User: The target is the ribonuclease VapC from Bacteroidota: MKKYLLDTNICIYYLNGKFSLDTKIEEIGLDNCFVSEITIAELKFGAENSLYVERNRQVVSSFQSKIQIIPIFGALDFYAKEKSRLRKSGISVDEFDLLIGATAVTNGLIMVTNNQSHFRVIDNIEIADWTVKV

The starting nanobody, numbered sequentially along its chain, is: EVQLVESGGGLVQAGGSLRLSCAASGFTVSSYFMGWYRQAPGKQRVVVASIETDGDRRYPDSVKGRFTISRDNAKNTVYLQMNSLKPEDTAVYYCAKTGNILQYSDHWGQGTQVTVSS

Predicted complex (target, then binder):
């Protein structure tokens, strides 16, 4: 059974009922879906930075309680080697994207994103885009 | 097709006022959260006003008391009244049709430039 790491934008689309992601996640099974703790940090920041802070805190808290969360500690060796490799090749990658992508690779998860170019440079990454119609 | 067309930007002296308009087509503005965002050079786009379907309005502290969002349902148009303008309000202003979770927006206008001189 394939297992997936959802990037932050995919989580936001899901919470807003976009791209039939509720149906997709139900079909895949929630037990096969994961998020990085970096994604949780980004969602919590999004709530604090919104005009509807209390409502969005509750939304993030509810989502957090239902989804499986992966700490980044186990990905740090891969992240460091990958960051060094990319810098030596003159390639710049957003730090949070690199940490999330490293988490996907080291945990054997398929990275789900609508920003494939952000992750494609990471060695051994497998990517899916659930916002594309089939 | 959803379209949002902003207008009313321009150059204004500090302390002055501007009224931005956002003409919407392809949907009814009163059926969605609508928002105004701005993006200063080299900075991220940030929300400056939101209006809910029930008419409740929200603003960040940086513009609260100076900016007012409103809508005219007959014209399917959203407005941003900006008073007591400051040089730091200089930005491109965007109208957006938004979702209600985490300030998600699925449609934007082209933006209108507001420049506030000191």

Model: All structures and outcomes here are predictions rather than measurements, and real binding may differ.

User: The first mutant is I101->M, in the binder's CDR3. The isoleucine rests against target L15, N16 and V59, with a backbone hydrogen bond to N16. Is predicted binding preserved?

Model: No, it is predicted to fall sharply, so the starting design remains the parent. No reliable pose emerges. Methionine is also hydrophobic, which suggests that this helical patch cares about shape or rigidity as well.

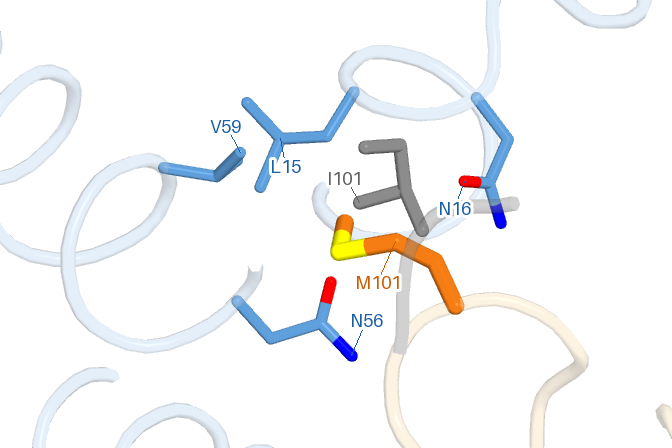
I101->M is shown with the old side chain in gray, the new one in orange, and target L15, N16, N56 and V59 in blue. Throughout, dashed lines are the polar contacts of just the one model drawn; the text counts only contacts that most of the models share.

User: Binder E52 in CDR2 touches target Y52, while binder Y104 in CDR3 lies against target I12, Y13, N16 and K18. Does E52->M with Y104->E cost any binding?

Model: Yes, much of the predicted binding is lost, and the parent stays. The mutant cannot be placed with confidence. Putting a carboxylate where a ring covered target I12 may be costly, but the two replacements cannot be judged separately.

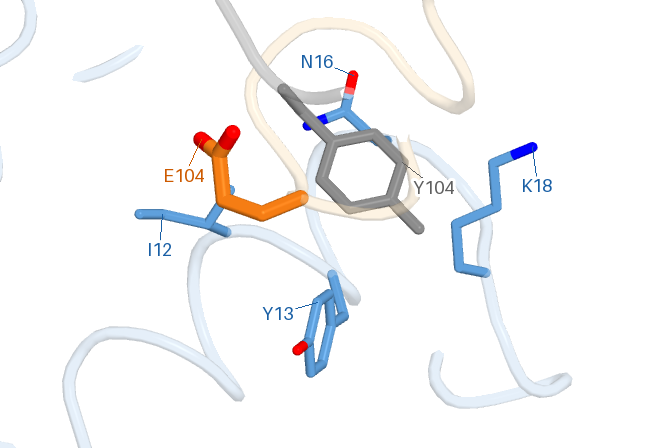
Y104->E is shown near target I12, Y13, N16 and K18, with the mutant laid onto the parent's pose.

User: Binder R58 in CDR2 contacts target L51 and Y52 and hydrogen bonds to the L51 backbone. Does the R58->W mutant bind more tightly than the parent?

Model: No, it is expected to bind far less tightly and is set aside. Its pose is uncertain. Tryptophan offers plenty of surface, but probably cannot reach the target backbone as arginine's long, flexible hydrogen bond donor does.

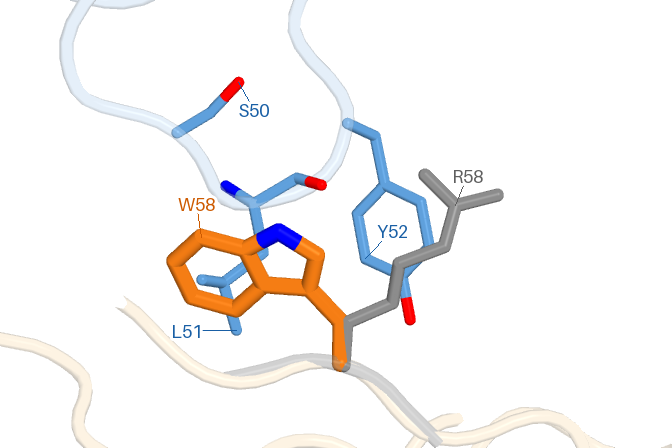
R58->W is overlaid on the parent's pose beside target S50, L51 and Y52.

User: Next, E52->T comes with G99->D. Binder E52 leans on target Y52, and G99 in CDR3 only grazes target N16. Is binding preserved, improved or reduced?

Model: Predicted binding improves, and this mutant becomes the parent. Binder T52 still touches target Y52, while binder D99 and N100 form backbone hydrogen bonds to target R55. Binder K97 also no longer sits close to the like charge of target K18. A better anchored loop and less repulsion could explain the gain, though neither replacement can take the credit alone.

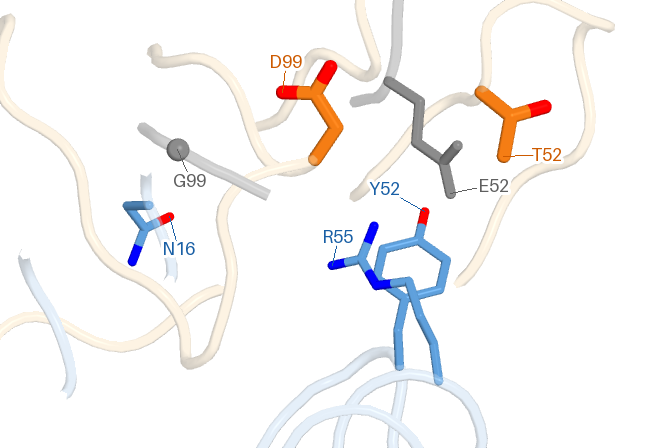
E52->T and G99->D are shown with target N16, Y52 and R55.

User: In CDR3, L102 nestles against target G46, A47, N56 and V60, with a backbone hydrogen bond to N56, and Y104 of the same loop covers target I12, Y13, N16 and K18. Does L102->D with Y104->V reduce affinity?

Model: Yes, computed affinity decreases, so neither is kept. Binder D102 instead touches target I12 and hydrogen bonds to N16, while binder V104 has no stable contact. Other contacts form, but binder N100 loses its bond to target R55. The loop seems to rearrange without making up for the lost hydrophobic packing.

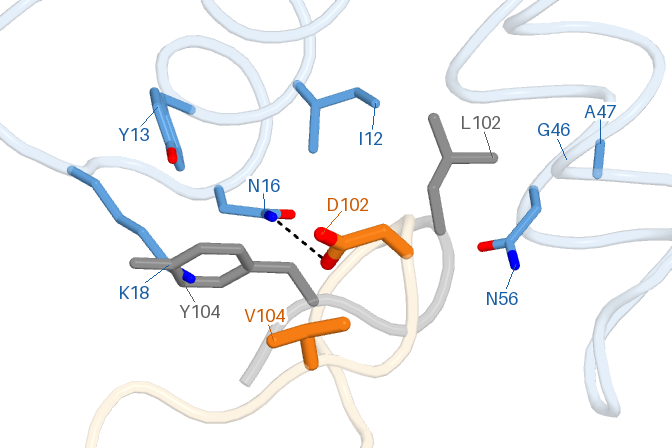
L102->D and Y104->V are shown among target I12, Y13, N16, K18, G46, A47 and N56.

User: Now L102->D is paired with T98->V. Binder T98 just brushes target Y52 and R55, whereas the leucine sits against target G46, A47, N56 and V60. Is binding preserved?

Model: No, modelled binding is greatly reduced, and the parent is unchanged. There is no trustworthy pose. Burying a charge at the leucine's largely nonpolar site is a plausible problem in both aspartate mutants, although each carries another replacement.

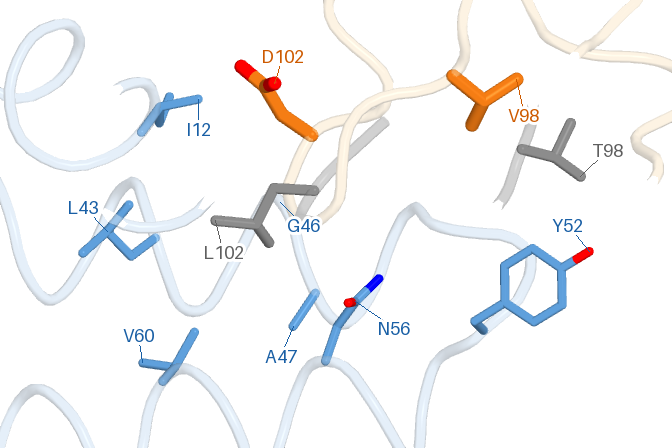
L102->D and T98->V are shown with target I12, L43, G46, A47, Y52, N56 and V60.

User: Does Y104->M alone cost anything, given the tyrosine's contacts with target I12, Y13, N16 and K18?

Model: Yes, predicted binding drops, so tyrosine stays. Methionine reaches target I12 and Y13 but not N16 or K18. Binder D99 trades its bond to target R55 for contact with N16 and a salt bridge to K18, and binder K97 again approaches that lysine. A flexible chain may support the loop less well than a flat ring.

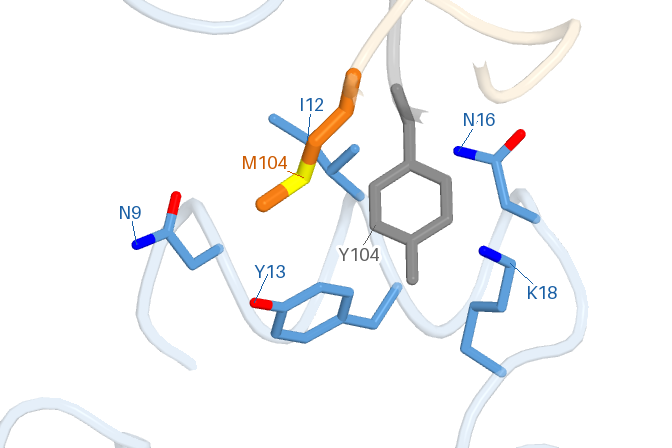
Y104->M is shown beside target N9, I12, Y13, N16 and K18.

User: The binder's S50, in CDR2, touches and hydrogen bonds to target Y52. Binder Q103, in CDR3, contacts the target's own S50. Does the mutant with S50->V and Q103->S bind more tightly than the parent?

Model: No, far less tightly in the prediction, and it is dropped. No dependable pose is available. Valine lacks serine's hydrogen bonding hydroxyl, and serine lacks glutamine's reach, so either replacement might loosen the hold on the target loop.

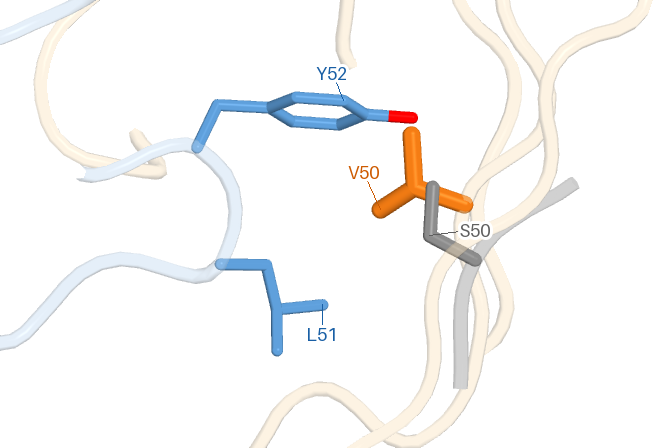
The binder's S50->V is shown next to target L51 and Y52.

User: Binder F33 in CDR1 sits against target Y52. What happens to binding following F33->L?

Model: It is predicted to improve greatly, making this the new parent. Leucine keeps the contact with target Y52, and binder Q103 now joins it. Binder D99 exchanges its bond to target R55 for contact with N16 and a salt bridge to K18, both of which binder Y104 leaves. The smaller side chain may let the loops settle better around target Y52. The salt bridge alone is an unlikely explanation, since it also appears with Y104->M.

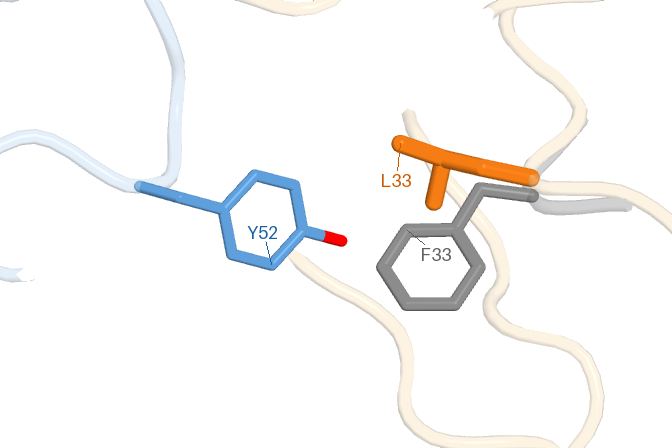
F33->L is shown at target Y52, with the old binder laid onto the new pose.

User: Binder D99 now touches target N16 and pairs with K18, while binder D106, also in CDR3, contacts and hydrogen bonds to target Y13. Does D99->E with D106->I reduce affinity?

Model: Yes, expected affinity decreases, and both aspartates are retained. Binder E99 still meets target N16 but lacks the salt bridge, and binder I106 has no lasting contact. Despite some new contacts elsewhere, binder R58 lets go of target L51. These polar interactions probably depend on side chain length as well as charge.

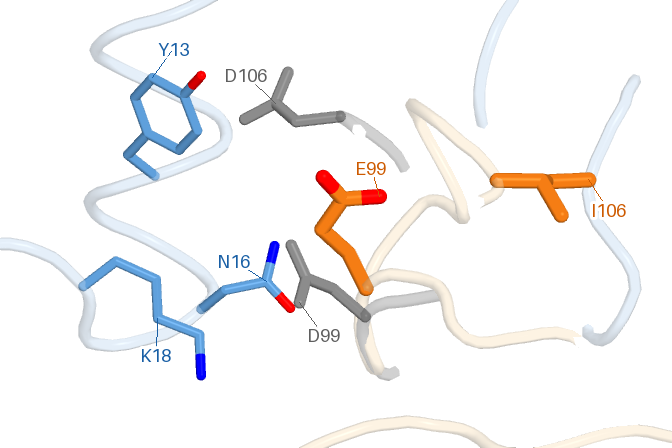
D99->E and D106->I are shown with target Y13, N16 and K18.

User: Binder L33 touches target Y52, and binder Y104 now rests on target I12 and Y13. Is binding preserved with L33->D and Y104->W?

Model: No, it is predicted to be much weaker, so the parent stands. Tryptophan keeps the tyrosine's partners, but binder D33 makes no steady contact, and binder R58 loses its hydrogen bond to target L51. That points toward lost nonpolar packing at target Y52, without clearing the bulkier tryptophan.

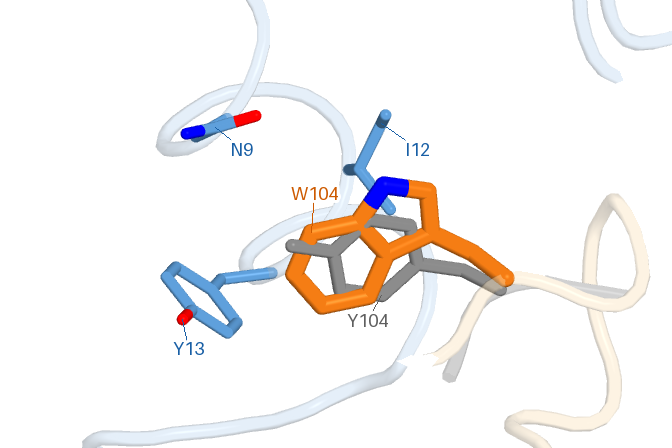
Y104->W is shown against target N9, I12 and Y13.

User: Does Y104->L by itself, replacing that same ring on target I12 and Y13, cost any binding?

Model: Yes, the computed loss is large, and tyrosine is kept. The binder has no convincing placement. Together with the methionine result, this suggests that hydrophobicity is not enough here, and that tyrosine's ring or hydroxyl matters.

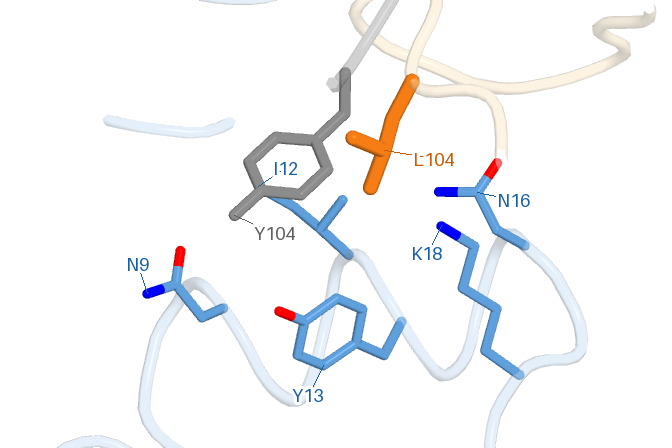
Y104->L is shown near target N9, I12, Y13, N16 and K18.

User: Binder I101 contacts target L15, N16 and V59, and binder L102 contacts target G46, A47 and N56. Does the mutant with I101->R and L102->K bind more tightly than the parent?

Model: No, it is modelled as binding far less tightly and is not carried forward. Its pose is unreliable. Adjacent positive charges would probably pay heavily for shedding water against a surface with no acidic partner among those residues.

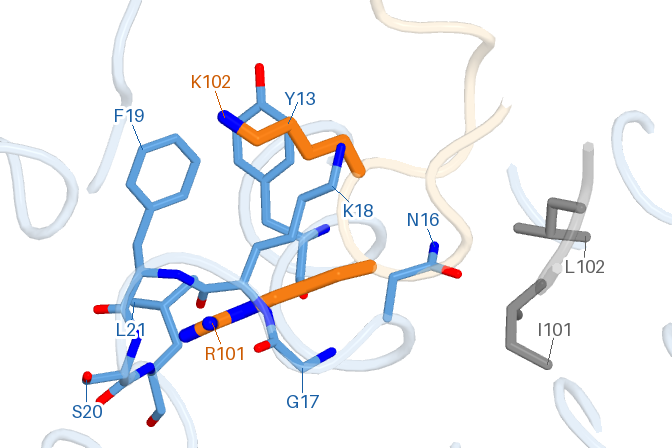
I101->R and L102->K are laid onto the parent's pose, with target Y13, N16, G17, K18, F19, S20 and L21 drawn.

User: Another mutant combines R57->A with I101->F. Binder R57 in CDR2 has no consistent target contact, while the isoleucine meets target L15, N16 and V59. Does binding hold, rise or fall?

Model: Predicted binding rises, and this becomes the parent. Binder F101 keeps the backbone hydrogen bond to target N16 and spreads across I12, L15, L43, N56, V59 and V60. Binder A57 only skims target Y52, but binder S50 and D56 gain backbone hydrogen bonds to that tyrosine as binder L33 loses touch with it. The ring likely fills a hydrophobic pocket between helices, though the alanine may also help by letting CDR2 settle.

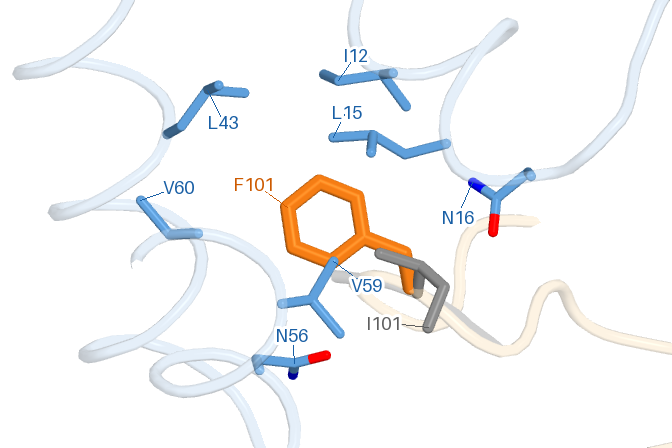
I101->F is shown among target I12, L15, N16, L43, N56, V59 and V60.

User: Binder D56 in CDR2 now lies against target Y52 and shares a backbone hydrogen bond with it. Does D56->Y reduce affinity?

Model: Yes, predicted affinity falls steeply, so aspartate stays. The new ring hardly reaches target Y52. Binder L33 regains contact there, but binder S50 loses its backbone bond to that residue, and binder R58 loses its bond to target L51. The small aspartate may support a CDR2 shape that tyrosine disturbs.

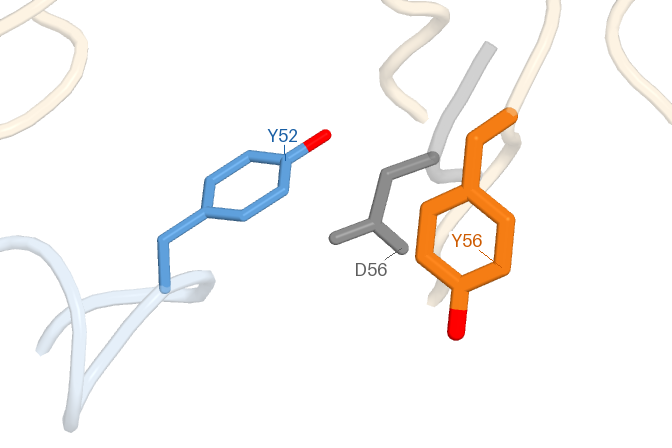
D56->Y is shown beside target Y52.

User: Which design ranks highest overall?

Model: The one carrying F33->L, E52->T, R57->A, G99->D and I101->F. It has a confidently modelled interface and is predicted to bind far better than the start. Its sequence is: EVQLVESGGGLVQAGGSLRLSCAASGFTVSSYLMGWYRQAPGKQRVVVASITTDGDARYPDSVKGRFTISRDNAKNTVYLQMNSLKPEDTAVYYCAKTDNFLQYSDHWGQGTQVTVSS

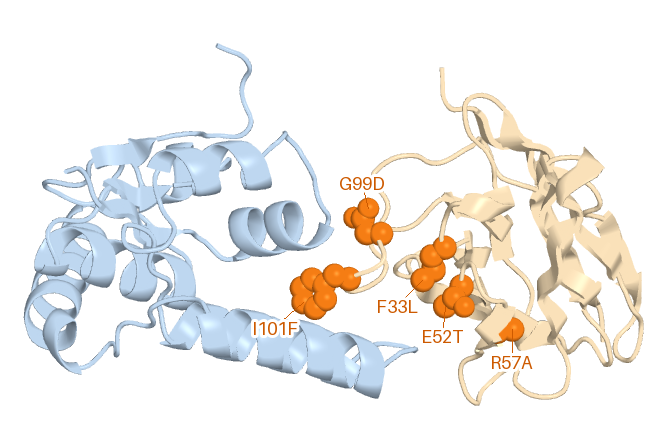
The whole final complex shows the target in pale blue, the binder in pale orange, and side chains that differ from the start as orange spheres.

User: What does this target want from a binder?

Model: The predictions favor a hold on two surfaces. On the target's helices, they favor hydrophobic CDR3 side chains of particular shapes: phenylalanine at 101, leucine at 102 and tyrosine at 104, with backbone hydrogen bonds to target N16 and N56. Alongside them, an aspartate at binder 99 pairs with target K18.

Around the target's L51 and Y52 loop, they favor small polar residues at binder 50, 52 and 56, an arginine at 58 to reach the target backbone, and leucine over phenylalanine at 33. Binder V47, P60 and Q103 complete the packing.

The predictions argue against methionine at binder 101, methionine or leucine at 104, and bulky aromatics at 56 or 58. Charges at binder 33, 101, 102 or 104 also look unfavorable, as does removing the polar groups at 50 or 106, though that evidence comes only from paired replacements, as does the support for T52, D99 and F101.